# Single replacements in a nanobody against a Maritalea TetR/AcrR family transcriptional regulator

Target, a TetR/AcrR family transcriptional regulator from Maritalea: MGRKAKHDKTDWLLAAFKTLGEEGIDGVKVERIAKKLNTTKGSFYWHFADRPALLTQMLEFWEQEGTHEIINALDDQGNSASEKLRALARLSTATQIHGLDSIAVEGALRAWAGQEPWVGDRIRATERARIEYVAHLLEQMGYDNPSAKEIAHQLYLMLLGLYSIMRHDPHPGHSQAFIAFADQLADKSR

Starting nanobody, numbered sequentially along the chain: QVQLQESGGGLVQAGDSLRLSCAASGRNLVFHILGWFRQAPGKEREFVAASFLFTAYADSVKGRFTISRNNAKNTVYLQMNSLKPEDTAVYYCVAAEPDKPITSLKPEDVAYWGQGTQVTVSS

A model of the two together, with the target as the first chain:
Amino acid sequence: MGRKAKHDKTDWLLAAFKTLGEEGIDGVKVERIAKKLNTTKGSFYWHFADRPALLTQMLEFWEQEGTHEIINALDDQGNSASEKLRALARLSTATQIHGLDSIAVEGALRAWAGQEPWVGDRIRATERARIEYVAHLLEQMGYDNPSAKEIAHQLYLMLLGLYSIMRHDPHPGHSQAFIAFADQLADKSR
Amino acid sequence: QVQLQESGGGLVQAGDSLRLSCAASGRNLVFHILGWFRQAPGKEREFVAASFLFTAYADSVKGRFTISRNNAKNTVYLQMNSLKPEDTAVYYCVAAEPDKPITSLKPEDVAYWGQGTQVTVSS
């Protein structure tokens, strides 16, 4: 067993996401990320077998930490569905999460998915889970099931539209419009 | 008004364990970074550990300290094992906005500070 790695797996994943957001998927290369971390590619192989393993674990991290852990945190609170929707809308439109440009990352992820069918297949399940969670919140607020599903789907399409427009037009009014709509949905809760 | 209330500090011997708690009130902090800084006598405040979606630790405490949180109680915990005299400090509970870099959190990134609790580790 050799020396303990200087950077843990999460450091590599966050640096990889930063590169994805700034340069797209073609920029996500082991040596480039090692440079951003001021280390060698030798320490990479402590955590990942190769670049495909890194890419797969990036998607797993996005699925788990970017969706399921957020849902778990909201559900553990015991807050009303209305309060959960407001909080989720604000987190979804944050321009920075952990020092990452989250809008740039989300946009680059969709561009990558458009190039690689296996990426699109993988993120589709997570996107469905996000929509289903919002539909669940809307049902708890008193929306009937068909309306809850329709509105959750529409809200998600609006979010993706926000991610798209912010890449070339980073005006805060876009996020504000999305948040205002989510707040209106939550205000109708009884 | 956000308030952070620490508890669990005290005097212990080297090698002992201690658990700090911090109850947060006044706002929904589910999407905030919650964590701990410490300040030894005559030194600057330094990052110890933080939690939001995942956890981060200062190198000096990795493997010995464990941060955890209970979102239902709006509470963050620091389990400190294998304590050393060098761990003697006032420990501050902190909250930061989620846009801050959790792995390199600095005092200026902190939005809310607790009052602090003294931990003293004797030889």

All structures and binding effects described here were computed, not measured.

## Step 1: K100V

The binder was altered by K100V, and its predicted grip on the target loosened. K100, in CDR3, had only grazed target loop residues H98 and G99, and the valine variant could not be placed reliably. Such light contact did not explain the loss, although a β-branched residue may have suited the CDR3 backbone poorly.

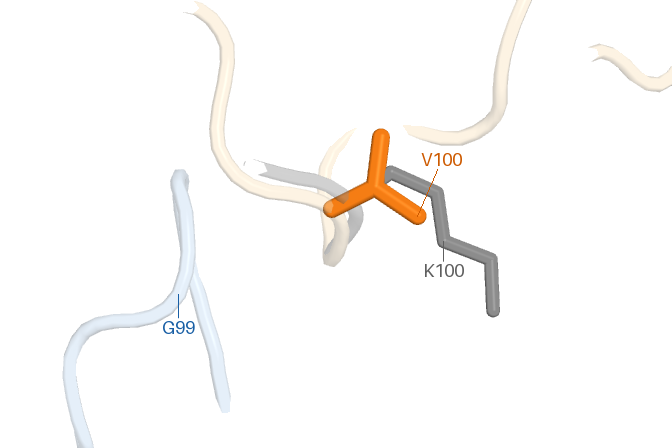
K100V near target G99, with the old side chain gray, the new one orange and the target blue. Here and below, any dashes link polar atoms that lie close in one sampled model; the discussion ignores those that don't recur across predictions.

## Step 2: D99L

D99L was predicted to destabilize the complex greatly. Binder D99, in CDR3, had rested against target Q96 and shared a main-chain hydrogen bond with target G99. Leucine gave no dependable binding geometry. It could in principle have made the same bond, so the polar side chain may itself have mattered.

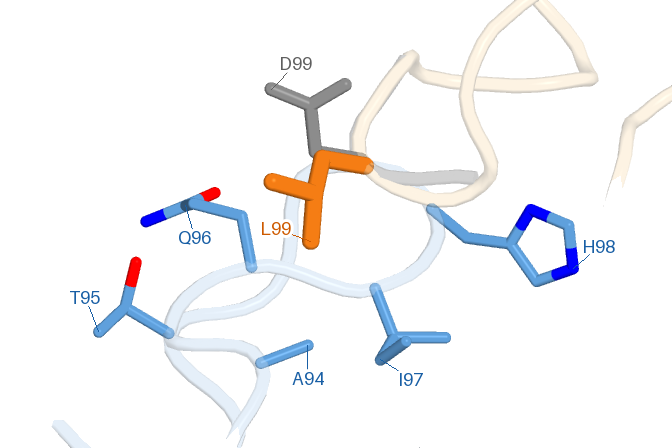
D99L, overlaid on the earlier pose, with target A94, T95, Q96, I97 and H98.

## Step 3: F54Y

For F54Y, the predicted outcome was a large loss of affinity. The CDR2 phenylalanine had nestled among target T10, L14, F61 and H98, whereas the tyrosine variant had no well-defined position. This largely nonpolar site may have offered the added hydroxyl neither room nor a partner.

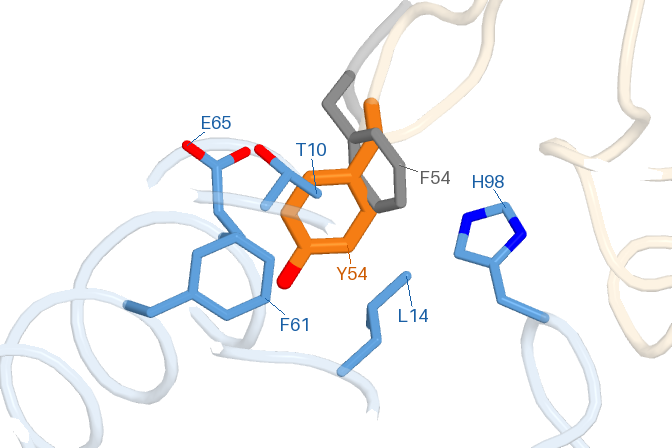
F54Y, overlaid on the earlier pose, with target T10, L14, F61, E65 and H98.

## Step 4: F31W

F31W sharply weakened the binder's modelled hold. F31, in CDR1, had lain against a hydrophobic patch formed by target helix residues I70, L74, A87 and L91. With tryptophan the arrangement became uncertain, possibly because the indole was too large for the patch.

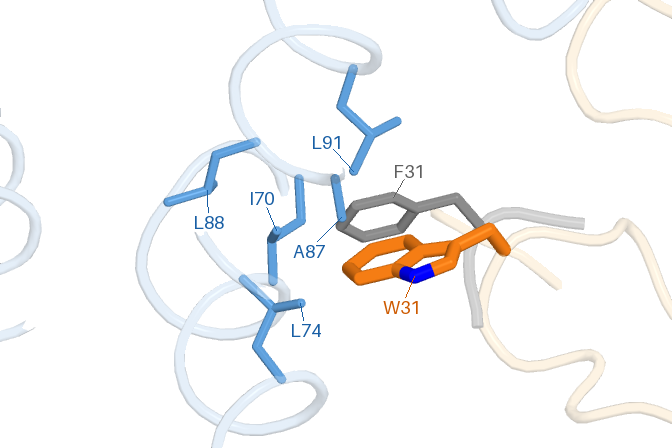
F31W with target I70, L74, A87, L88 and L91.

## Step 5: I33H

The computed complex was much less stable with I33H. The CDR1 isoleucine had provided a nonpolar surface for target H98, and no trustworthy interface emerged without it. A polar, differently shaped imidazole was probably a poor substitute.

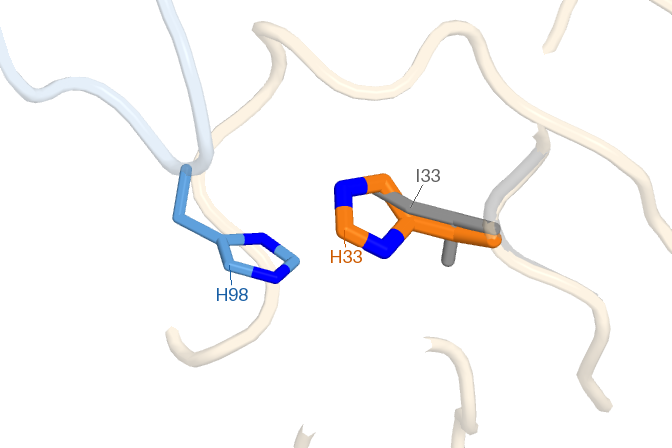
I33H, overlaid on the earlier pose, with target H98.

## Step 6: P101Y

P101Y brought a large drop in predicted affinity. P101, in CDR3, had merely brushed target H98 and G99, and the tyrosine variant's placement was unresolved. Little direct contact was at stake, but the bulky ring may have disturbed the way CDR3 met the target loop.

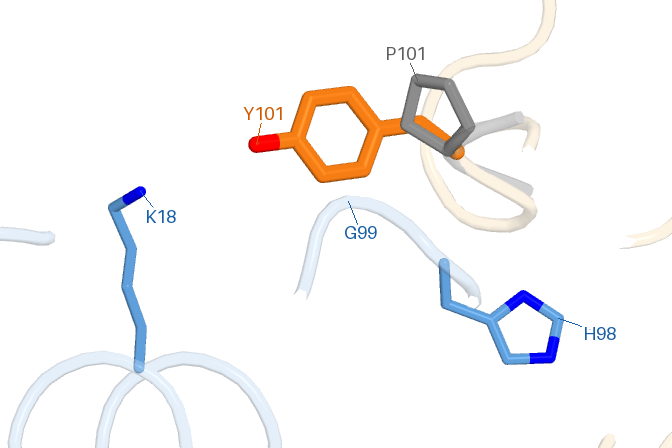
P101Y with target K18, H98 and G99.

## Step 7: F54W

With F54W, the predicted grip became far looser. The packing of binder F54 on target T10, L14, F61 and H98 gave way to an uncertain arrangement. Tryptophan was aromatic too, which suggested that the site depended on the ring's size and shape.

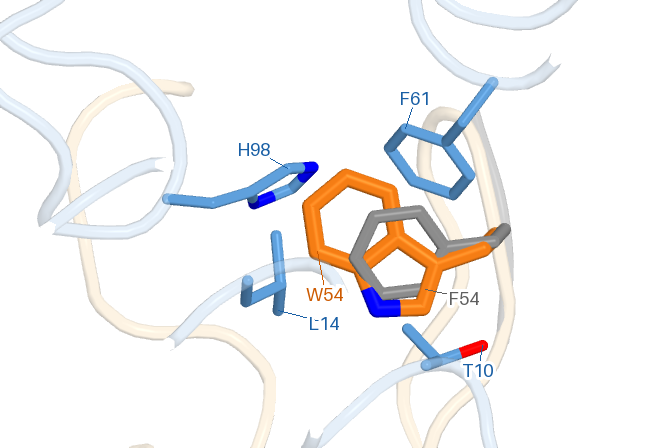
F54W, overlaid on the earlier pose, with target T10, L14, F61 and H98.

## Step 8: V30T

V30T strongly destabilized the modelled complex. V30, in CDR1, had leaned on target helix residues A73 and Q77, and the threonine variant could not be positioned with confidence. Because the two side chains were nearly the same shape, exchanging a methyl for a hydroxyl was the likely cost.

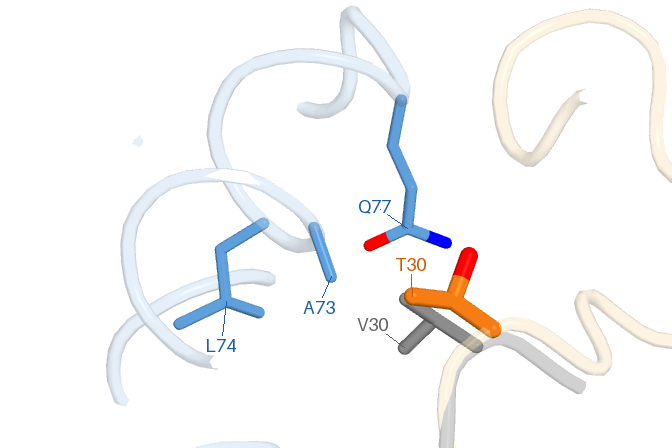
V30T, overlaid on the earlier pose, with target A73, L74 and Q77.

## Step 9: F52L

The prediction for F52L was a loss of affinity. F52, in CDR2, had both packed against target H98 and formed a backbone hydrogen bond with it. Leucine yielded no reliable interface, perhaps because it lacked a flat face to lay against the histidine.

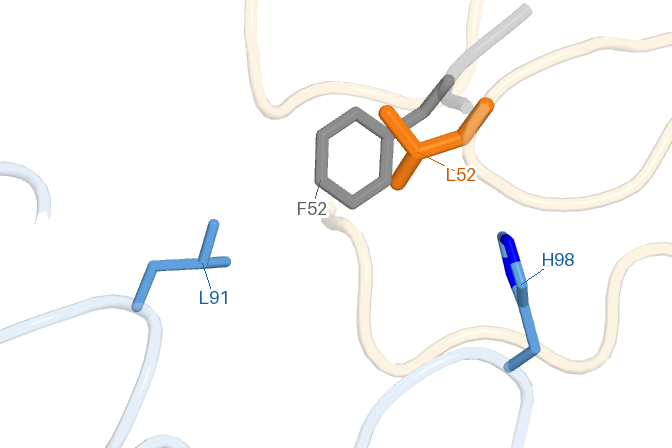
F52L with target L91 and H98.

## Step 10: F54N

F54N greatly slackened the binder's computed grip. Asparagine left no credible counterpart to the phenylalanine's contacts with target T10, L14, F61 and H98. A small polar amide would presumably have underfilled the site and been costly to strip of water.

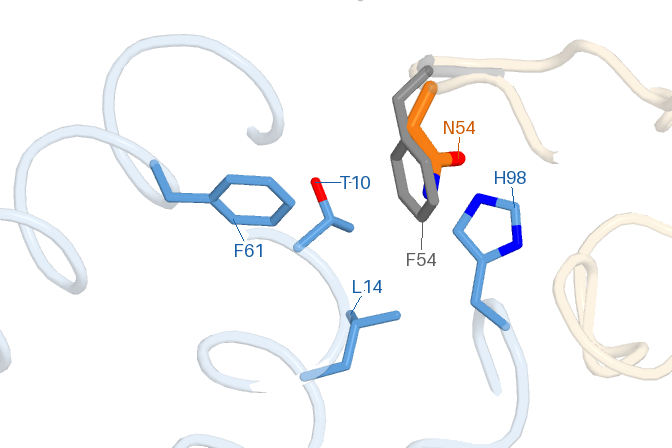
F54N, overlaid on the earlier pose, with target T10, L14, F61 and H98.

## Step 11: K100P

K100P was predicted to make the complex far less stable. Binder K100 had lain only loosely beside target H98 and G99, yet with proline the binding mode was undetermined. Like valine, proline removed a positive charge and restricted the backbone, and either effect could have unsettled CDR3.

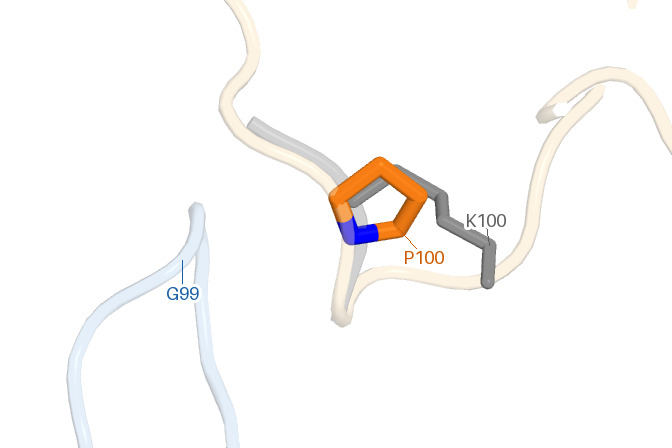
K100P, overlaid on the earlier pose, with target G99.

## Step 12: I102D

Expected affinity fell steeply with I102D. This CDR3 isoleucine had pressed against target H98, whereas the aspartate variant had no convincing placement. Although a carboxylate can pair with histidine, the result suggested that nonpolar cover was more useful here.

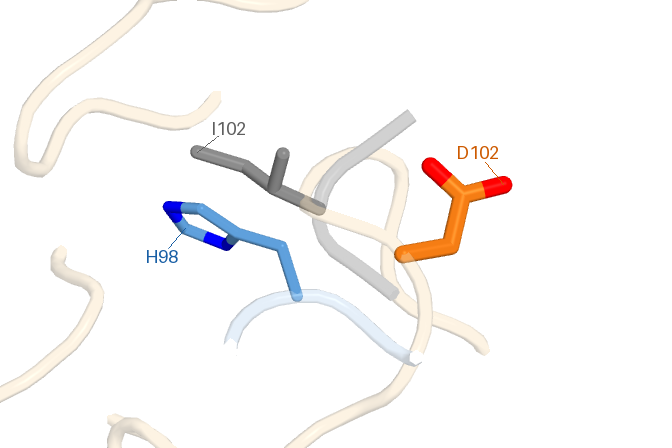
I102D, overlaid on the earlier pose, with target H98.

## Step 13: P101D

The binder's predicted hold was much weaker after P101D. The proline's faint contact with target H98 and G99 did not account for this, and the variant's interface was too uncertain to interpret. A negative charge two residues from binder D99 may have been unfavorable.

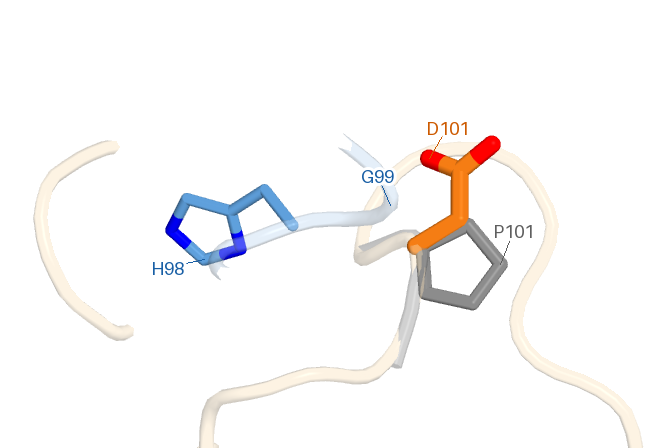
P101D, overlaid on the earlier pose, with target H98 and G99.

## Step 14: D99V

D99V severely destabilized the computed complex. Neither the contact with target Q96 nor the main-chain bond to target G99 could be established for valine. Nonpolar side chains of different sizes had now fared alike, consistent with aspartate helping to shape or solvate this part of CDR3.

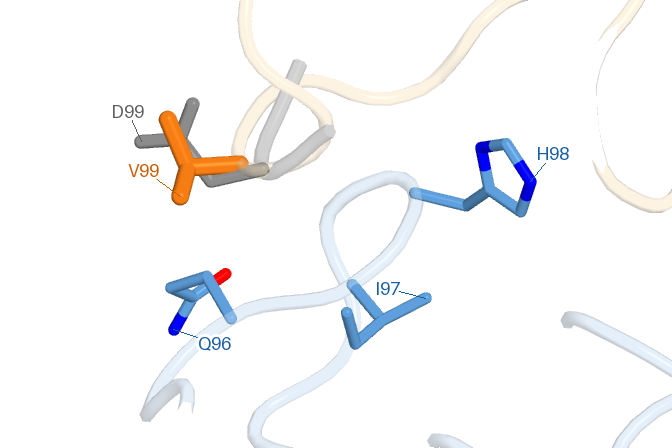
D99V, overlaid on the earlier pose, with target Q96, I97 and H98.

## Step 15: F52Q

For F52Q, a large loss of affinity was predicted. Binder F52 had packed and hydrogen-bonded against target H98, but glutamine produced no settled arrangement. It fared worse than leucine, suggesting that hydrophobicity mattered as well as the ring. The starting sequence was still the working design.

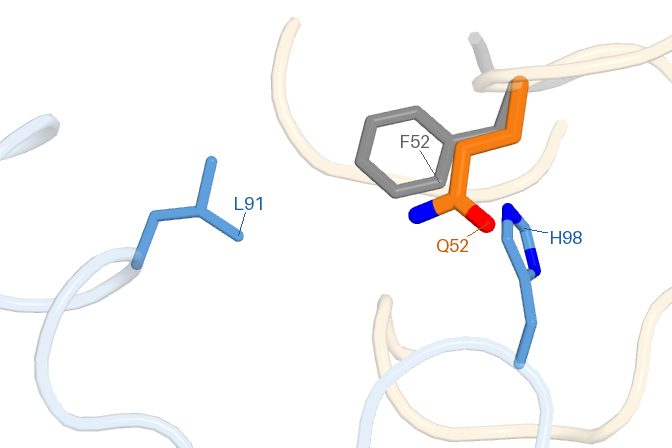
F52Q, overlaid on the earlier pose, with target L91 and H98.

## Step 16: P98K

The binder was altered by P98K, and its predicted grip tightened greatly. In CDR3, binder P98 had shared a main-chain hydrogen bond with target H98. Lysine kept that bond and also reached target L91, probably using the aliphatic part of its side chain, since no salt bridge appeared.

Elsewhere, binder F54 gained contact with target L13 and F17, and framework residue N71 formed a backbone hydrogen bond with target Q77. These distant changes suggested that the whole nanobody had seated more closely. P98K was carried into the working design.

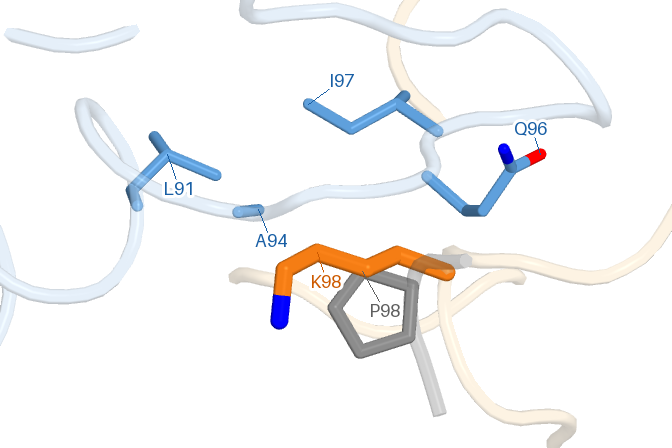
P98K with target L91, A94, Q96 and I97.

## Step 17: P101S

P101S, added to P98K, was predicted to stabilize the complex further. Proline had skimmed target H98 and G99, and serine skimmed only H98, but neighboring binder K100 gained a backbone hydrogen bond to target H98. A small, neutral, more flexible residue may have let CDR3 adjust without tyrosine's bulk or aspartate's charge, although those had been tested without P98K. P101S was retained.

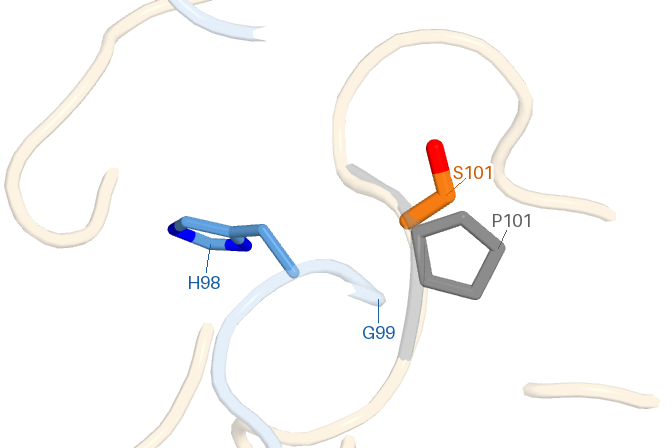
P101S with target H98 and G99.

## Step 18: F54I

On the P98K/P101S working design, F54I caused a large loss of predicted affinity. Isoleucine still met target L14, F61 and H98 and newly touched E65, but it no longer reached T10, L13 or F17.

Binder L53 picked up target E69, while binder F31 lost target I70, binder A72 lost target D76, and the backbone hydrogen bond from binder T55 to target T10 disappeared. The smaller, branched side chain apparently filled the site incompletely and let the binder shift. The replacement was discarded.

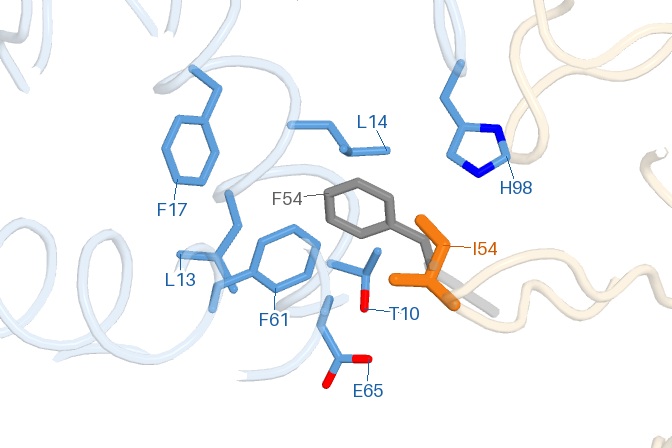
F54I with target T10, L13, L14, F17, F61, E65 and H98.

## Final design: P98K/P101S

The best design overall carried P98K/P101S. It had a confidently modelled interface and was predicted to bind far better than the starting nanobody.

Final sequence: QVQLQESGGGLVQAGDSLRLSCAASGRNLVFHILGWFRQAPGKEREFVAASFLFTAYADSVKGRFTISRNNAKNTVYLQMNSLKPEDTAVYYCVAAEKDKSITSLKPEDVAYWGQGTQVTVSS

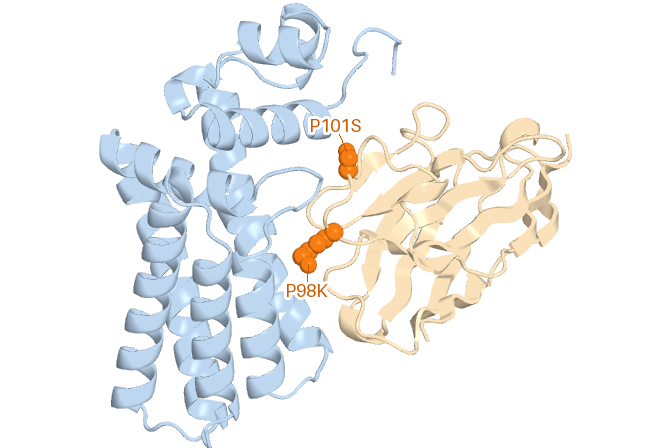
The final complex, with the target pale blue, the binder pale orange and the side chains of P98K/P101S as orange spheres.

## What the predictions favor against this target

The predictions favored phenylalanine at both hydrophobic sites on the target's helices. Binder F54 filled the site lined by target T10, L13, L14, F17, F61 and H98, where larger, more polar and aliphatic replacements all fared poorly. Binder F31 covered target I70, L74, A87 and L91, and was preferred to tryptophan. Nearby, nonpolar V30 suited target A73 and Q77 better than threonine did.

At the target loop, the models favored surrounding H98 with binder I33, F52 and I102, keeping position 52 aromatic and avoiding polar residues at all three. Backbone hydrogen bonds tied binder F52, K98 and K100 to target H98, and binder D99 to target G99.

In CDR3, the preferred residues were a long lysine at 98 that reached target L91, aspartate rather than an aliphatic residue at 99, lysine rather than valine or proline at 100, and small, neutral serine rather than a bulky or acidic residue at 101. Further contacts, including binder L53 with target I70, binder N28 with target Q77 and a salt bridge from binder K62 to target D8, were present in the final model, but their value was not tested.